User: The target is an ABM domain-containing protein from Dermatophilaceae.

Target sequence: MTSFYAEFTAAAGREDDCARLVADYTQATRAEEGCVVFEPYVERDRPRRYFIYEVYEDDQAFADHVASPHGVQFNEQLGDVIEEDASRLKFLDRPPLND

Starting antibody Fv, numbered sequentially along each chain (H: heavy, L: light; target residues unprefixed): VH: EVQLVESGGGLVQPGGSLRLSCAASGFPSSSKKMHWVRQAPGKGLEWVAYIKTSLDSTSYADSVKGRFTISADTSKNTAYLQMNSLRAEDTAVYYCARHILVLLLLRLYWGQGTLVTVSS VL: DIQMTQSPSSLSASVGDRVTITCRASQSVDNELAWYQQKPGKAPKLLIYSTDTLDSGVPSRFSGSRSGTDFTLTISSLQPEDFATYYCQQQYEVPLTFGQGTKVEIK

Predicted structure:
Amino acid sequence: MTSFYAEFTAAAGREDDCARLVADYTQATRAEEGCVVFEPYVERDRPRRYFIYEVYEDDQAFADHVASPHGVQFNEQLGDVIEEDASRLKFLDRPPLND
Amino acid sequence: EVQLVESGGGLVQPGGSLRLSCAASGFPSSSKKMHWVRQAPGKGLEWVAYIKTSLDSTSYADSVKGRFTISADTSKNTAYLQMNSLRAEDTAVYYCARHILVLLLLRLYWGQGTLVTVSS
Amino acid sequence: DIQMTQSPSSLSASVGDRVTITCRASQSVDNELAWYQQKPGKAPKLLIYSTDTLDSGVPSRFSGSRSGTDFTLTISSLQPEDFATYYCQQQYEVPLTFGQGTKVEIK
Repeated sequence: MTSFYAEFTAAAGREDDCARLVADYTQATRAEEGCVVFEPYVERDRPRRYFIYEVYEDDQAFADHVASPHGVQFNEQLGDVIEEDASRLKFLDRPPLND
Repeated sequence: EVQLVESGGGLVQPGGSLRLSCAASGFPSSSKKMHWVRQAPGKGLEWVAYIKTSLDSTSYADSVKGRFTISADTSKNTAYLQMNSLRAEDTAVYYCARHILVLLLLRLYWGQGTLVTVSS
Repeated sequence: DIQMTQSPSSLSASVGDRVTITCRASQSVDNELAWYQQKPGKAPKLLIYSTDTLDSGVPSRFSGSRSGTDFTLTISSLQPEDFATYYCQQQYEVPLTFGQGTKVEIK
């Protein structure tokens, strides 16, 4: 499985644009066969600050997601409405848990 | 194939002006974000300016503030650097640079550069 | 502004040597660090972006790594074509900032 979270900050005055992009992207991404988890959040005290937890079945499913029409469109449009140049990703591994 | 081509460099006297252009082609979207970076002869790399047209945002290195103006014409996929009140220390190769995403990772593309020489 | 402190400023090495160049960021830049190679009279050539991702066509003897705010470019077996000046560069925030460069000379 390929797991990561994405973070970004909607630019001041572009909050509704960013929310619309994320909502549409969430719907399209969850419809992908290879998407296991796609869960967007905003910070309670910083509602322009997004955190999106994502899990894909494998590296190929992630590559397919990025190359999809909705993936290409979202990532191009997101950069126009956030403070960053693009979303910032942190890839994750599972820690050792129970026996 | 993505390409950035700078033009407009040349020889100019101190106090003079030049306008540099950076034409982009082959990128997935029109140029809305662009950097200028320069390198003086025998020196390291120095960031000069940035524009993000979607947010009406520009920023400049302290060394050029008030003298240089970055702009863009997204319909022509071209960014510009208007350089006024030029000084000898502005002599450099000027590069334009733009990010693209590769599997969501930012990769910075550079042009070939255009030489600006400020000399009497 | 984020300062990038690169070391050493120069080094001499023989063909086949393992070469290591380090770059320290004055604050966190996440993985948003790139390495460039520059030969005289040429534009900088991207080698590595996002800390450890080799750009297309870059030989596998080049690698990047990170420990906190310390970043390392490694050339596992130096080749004659690798003598050049190397720069690190953060792309986490504007202004983009560069290390001062490391000149690698062949002994």

All structures and binding outcomes here come from computer prediction rather than measurement.

What happens with S to R at position H:54 and L to G at H:104?

Reply: H:S54 hydrogen-bonds to R14 and D80, while H:L104 rests against F62, V66, N75 and L89. Predicted affinity decreases sharply, and the variant has no reliable pose. Glycine probably gives up important hydrophobic packing, though the bulky arginine may also interfere.

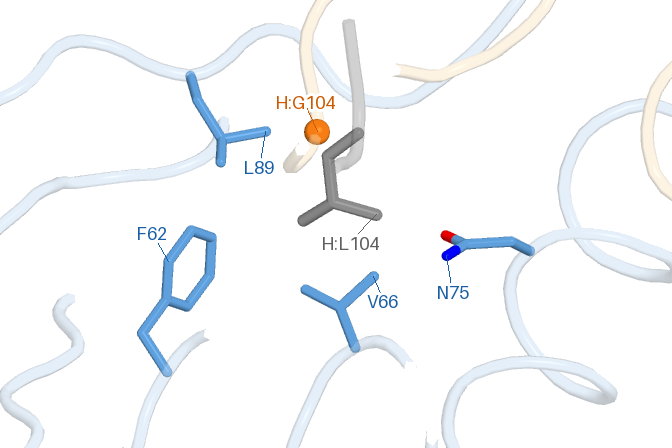
L to G at H:104 beside F62, V66, N75 and L89, with the old side chain gray, the new orange and target residues blue. Each close-up shows one of several predicted models, with close polar atoms joined by dashes; only those that persist from model to model count as bonds in the text.

User: What about L to S at H:101, L to P at H:104, D to T at L:30 and Y to F at L:92?

Reply: H:L101 touches A86, H:L104 covers the F62 patch, L:D30 pairs with K90, and L:Y92 hydrogen-bonds and packs with R88. This variant ranks far worse. Its placement is too uncertain to read contacts from, and no single mutation can be blamed.

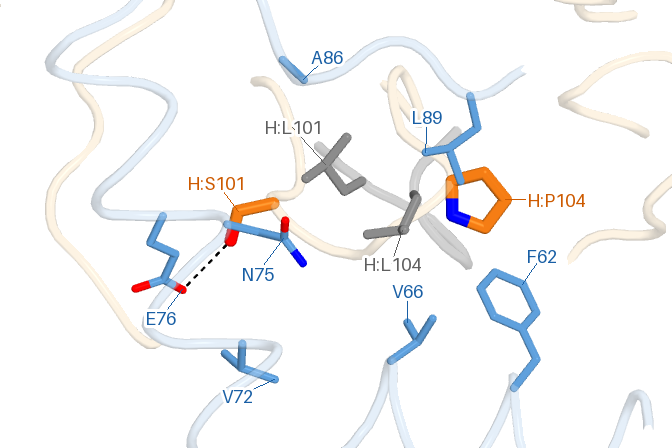
L to P at H:104 and L to S at H:101, near F62, V66, N75, A86 and L89.

User: And S to G at H:30 with K to R at H:32?

Reply: H:S30 has no stable contact, and H:K32 forms a salt bridge with D80. The pair is predicted to improve binding and enters the parent sequence. H:R32 hydrogen-bonds to the backbones of N75 and D85, while H:G30 grazes E76 and D80. Nearby, H:S31 gains a bond to D80, though H:Y50 loses one to D85. Arginine's broad guanidinium group plausibly bridges backbone oxygens better than lysine can.

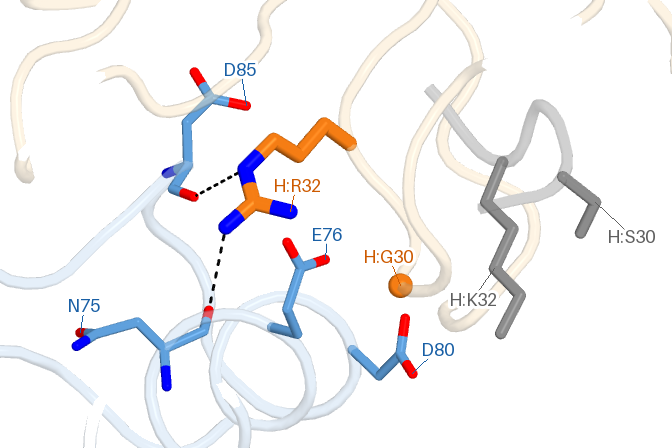
K to R at H:32 and S to G at H:30, with the old binder overlaid on the new pose near N75, E76, D80 and D85.

User: How does L to Q at H:101 fare with Y to Q at L:92?

Reply: H:L101 now lies against N75 and A86, and L:Y92 packs on R88 and binds it through the backbone. The modelled interaction gets much weaker. H:Q101 keeps only A86, L:Q92 hardly reaches R88, and H:R32 loses N75. Either polar replacement could be loosening the fit.

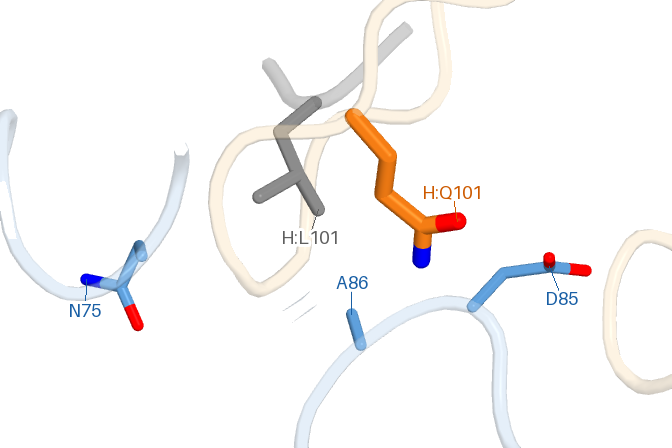
L to Q at H:101, near N75, D85 and A86.

User: What if S goes to G at H:31 and L to G at H:103?

Reply: H:S31 binds D80 through its backbone, and H:L103 no longer has a consistent contact. Predicted affinity increases, so both mutations stay. H:G31 keeps the backbone bond, H:G103 brushes V66, and L:Y92 regains a hydrogen bond to R88. Shedding unused side chains may let the loops settle more comfortably.

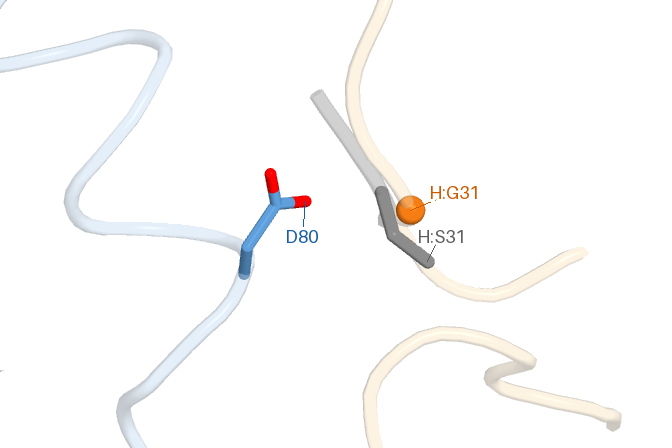
S to G at H:31, beside D80.

User: What do L to P at H:108 and T to A at L:51 do?

Reply: Neither original residue holds the target. The ranking is about the same, leaving the parent sequence as it is. The replacements also stay clear. Elsewhere, L:E32 gains a salt bridge to R88 while H:K33 loses one to D85, changes that may offset each other.

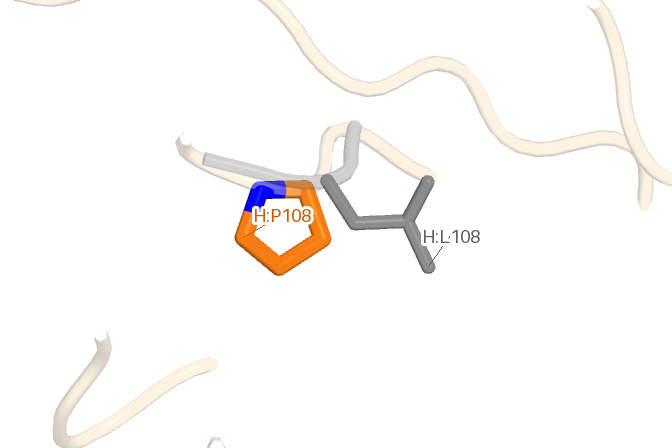
L to P at H:108, with no target residue close enough to draw.

User: How about T to P at H:53, D to G at H:56, H to A at H:99 and L to V at L:33?

Reply: Of these, only H:H99 meets the target, lightly, at D85. The variant ranks better and becomes the parent sequence. None of the new residues makes a lasting contact, but H:S29 now hydrogen-bonds to D80, replacing H:G31, and H:K33 trades its D85 salt bridge for a backbone bond and packing. The benefit seems indirect, perhaps from loop shape or from removing a negative charge near an acidic surface.

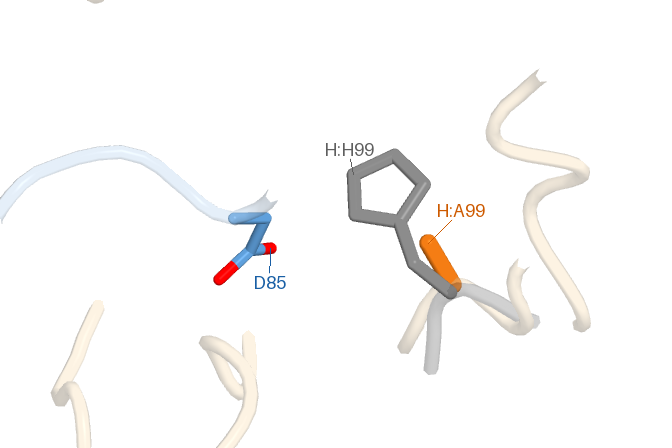
H to A at H:99, near D85.

User: And V to F at L:33 with Q to D at L:91?

Reply: L:V33 is off the interface, and L:Q91 only skims R88. Predicted affinity is essentially unchanged, and neither is kept. L:F33 stays off the target, and L:D91 forms no salt bridge with R88, apparently sitting too far out.

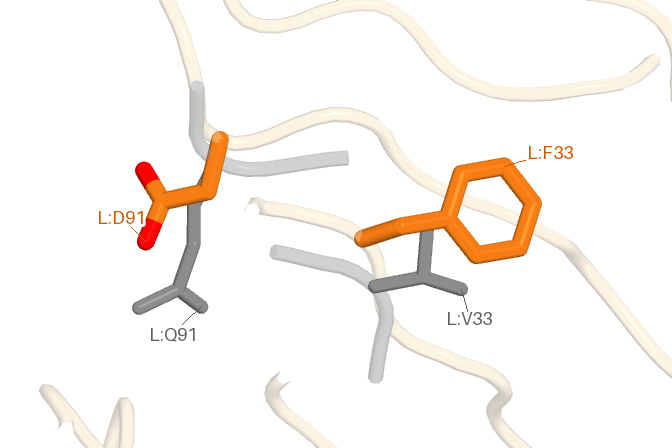
Q to D at L:91 and V to F at L:33, with no target residue near enough to show.

User: What comes of L to F at H:104, L to P at H:108 and Q to S at L:91?

Reply: H:L104 packs against F62, V66 and L89, H:L108 has no regular partner, and L:Q91 grazes R88. The modelled interaction gets stronger, and all three carry forward. H:F104 keeps F62 and L89 and exchanges V66 for F91, while the other two positions remain peripheral. An aromatic ring nestling among target phenylalanines is the likeliest cause, although it is not tested alone.

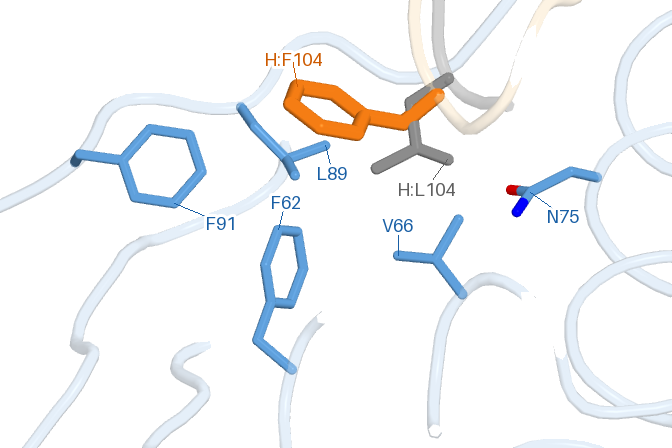
L to F at H:104, among F62, V66, N75, L89 and F91.

User: What about L to V at H:55 and L to G at H:106?

Reply: H:L55 touches A11, and H:L106 lies across D85 and A86. These mutations are predicted to impair binding and are dropped. H:V55 keeps A11 and adds V81, but H:G106 loses its contacts, and H:R32 shifts from D85 toward E76, G79 and D80. The missing leucine at H:106 seems the more probable cost.

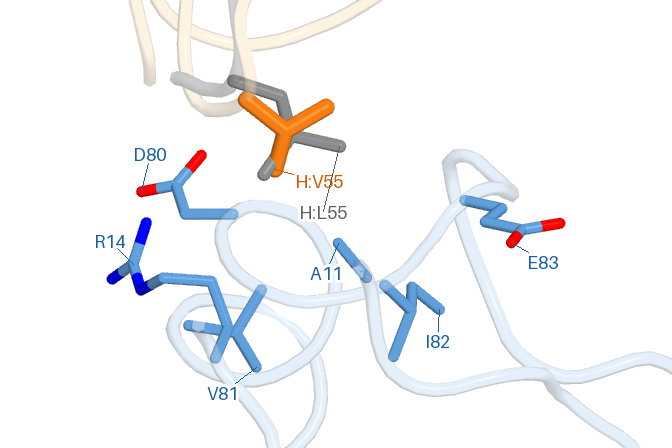
L to V at H:55, near A11, R14, D80 and V81.

User: And K to R at H:33 with Y to S at L:92?

Reply: H:K33 and L:Y92 pack against D85 and R88 respectively, each also bonding through its backbone. The variant ranks level with the parent sequence, which stands. Both backbone bonds survive, H:R33 adds a bond to the E83 backbone, and L:E32 takes over packing on R88. The tyrosine ring may be dispensable, or the gains may mask its loss.

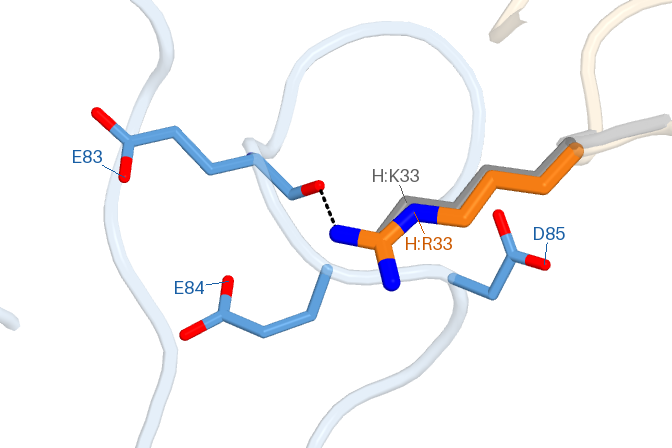
K to R at H:33, beside E83, E84 and D85.

User: What happens with S to T at H:54 and L to F at H:101?

Reply: H:S54 sits against D80 and bonds to its backbone, and H:L101 packs on N75. Predicted affinity is much lower. Yet H:T54 keeps the same contacts, H:F101 adds A86, and H:S29 merely switches from D80 to E76. The contacts do not explain so large a drop.

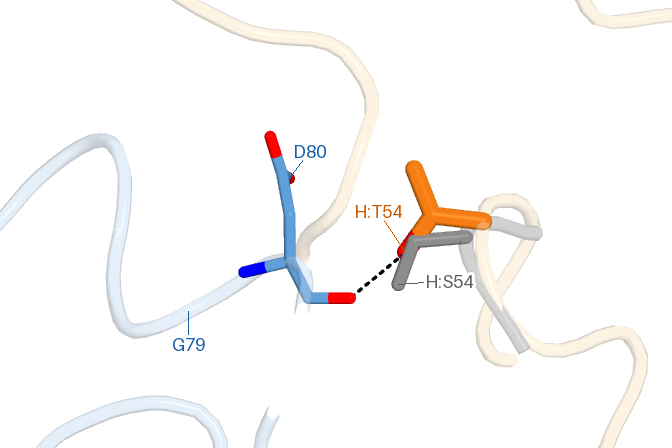
S to T at H:54, next to G79 and D80.

User: How do R to K at H:32, F to G at H:104 and P to M at H:108 fare?

Reply: H:R32 bonds to the N75 and D85 backbones and pairs with E76. H:F104 fills the hydrophobic patch, and H:P108 makes no steady contact. The variant ranks far worse. H:K32 retains only packing on D85, H:G104 just brushes V66, and H:M108 stays clear. Both the polar and the hydrophobic anchor appear to be lost.

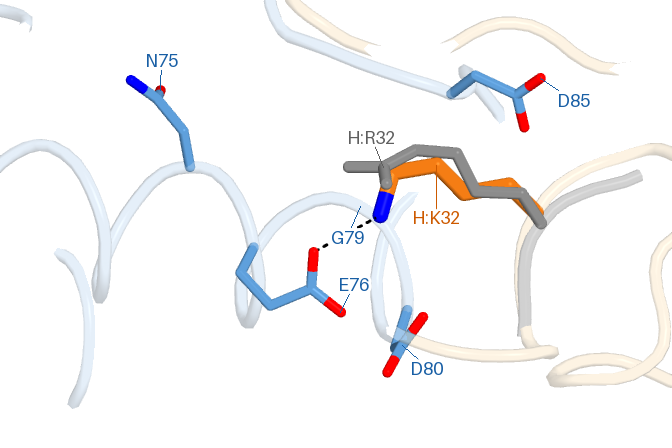
R to K at H:32, near N75, E76, D80 and D85.

User: What about D to Y at L:30 and S to G at L:91?

Reply: L:D30 makes a salt bridge with K90, and L:S91 scarcely meets R88. The modelled interaction holds about steady, so the parent sequence is retained. L:Y30 packs against K90, and L:G91 remains marginal. Packing along the lysine can apparently substitute for charge pairing.

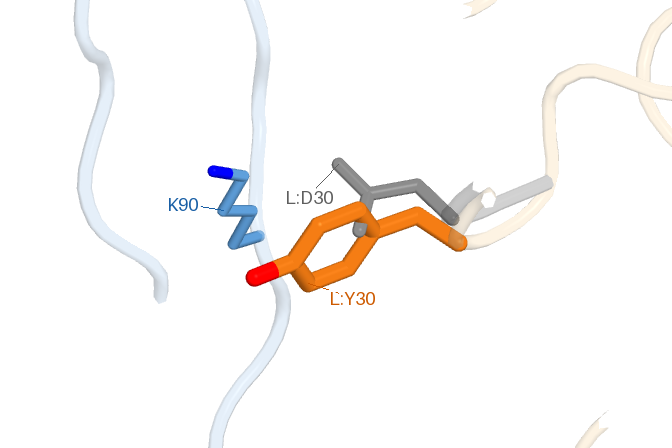
D to Y at L:30, beside K90.

User: And R to L at H:32, S to N at H:54 and L to I at H:101?

Reply: The original residues hold N75, E76 and D85 (H:R32), D80 (H:S54) and N75 (H:L101). This set is predicted to impair binding severely. H:N54 and H:I101 still reach their partners, but H:L32 disengages, H:K33 loses D85 and H:S29 loses D80. Leucine offers neither charge nor side-chain hydrogen bonds, which may unravel this network.

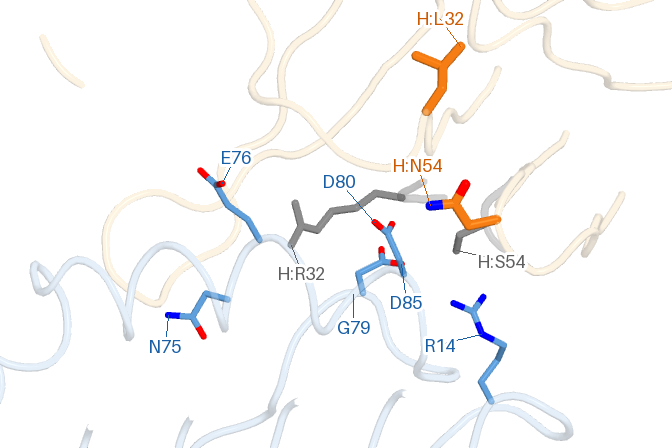
S to N at H:54 and R to L at H:32, near N75, E76, D80 and D85.

User: What do R to E at H:32, S to K at H:54 and E to Q at L:32 do?

Reply: H:R32 ties together N75, E76 and D85, H:S54 binds the D80 backbone, and L:E32 pairs with R88. Predicted affinity decreases steeply. H:E32 only packs on D85, H:K54 swaps the backbone bond for a D80 salt bridge, and L:Q32 nearly loses R88. A negative charge among the target's acidic residues is probably unfavorable.

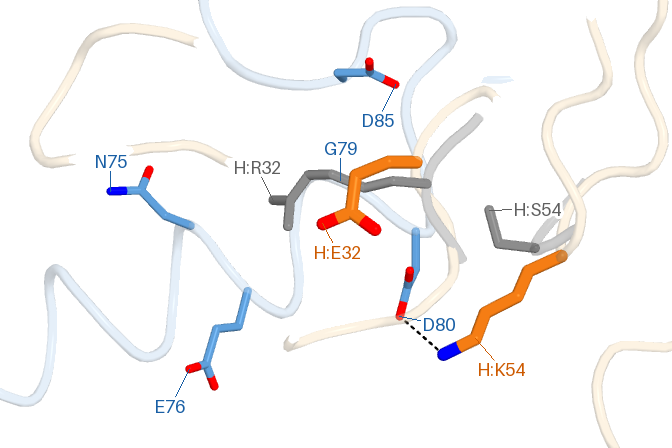
R to E at H:32 and S to K at H:54, near N75, E76, D80 and D85.

User: Which design ranks best overall, and what does this target want?

Reply: The best is the parent sequence that introduces H:F104. It ranks far better than the start and has a confidently predicted interface.

Final sequence: VH: EVQLVESGGGLVQPGGSLRLSCAASGFPSGGRKMHWVRQAPGKGLEWVAYIKPSLGSTSYADSVKGRFTISADTSKNTAYLQMNSLRAEDTAVYYCARAILVGFLLRPYWGQGTLVTVSS VL: DIQMTQSPSSLSASVGDRVTITCRASQSVDNEVAWYQQKPGKAPKLLIYSTDTLDSGVPSRFSGSRSGTDFTLTISSLQPEDFATYYCQQSYEVPLTFGQGTKVEIK

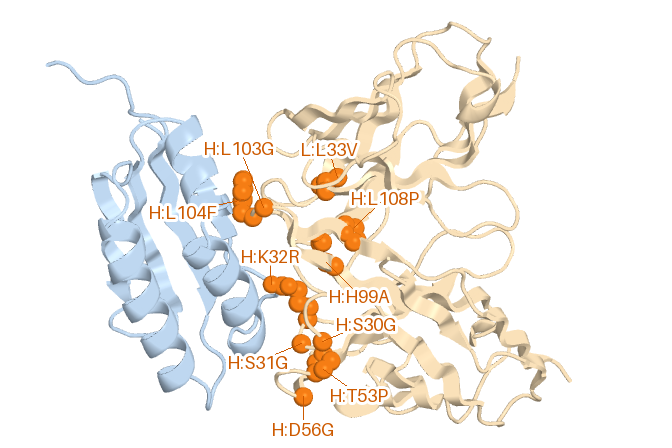
The final complex, with the target pale blue, the binder pale orange and side chains that differ from the start as orange spheres.

The predictions favor a large hydrophobic residue at H:104, preferably phenylalanine, against F62, L89 and F91, and arginine at H:32 to engage N75, E76 and D85. Around these anchors, they favor serine at H:54 against D80, leucines at H:101 and H:106 against N75, D85 and A86, and basic residues at H:33 and H:52 facing the acidic loop. On the light chain, L:E32 and the L:92 backbone hold R88, while L:30 accepts aspartate or tyrosine beside K90.

They disfavor glycine or proline at H:104, glycine at H:106, larger residues at H:54, and the tested replacements for H:R32 and H:L101. Every variant combines mutations, so these individual preferences remain inferences.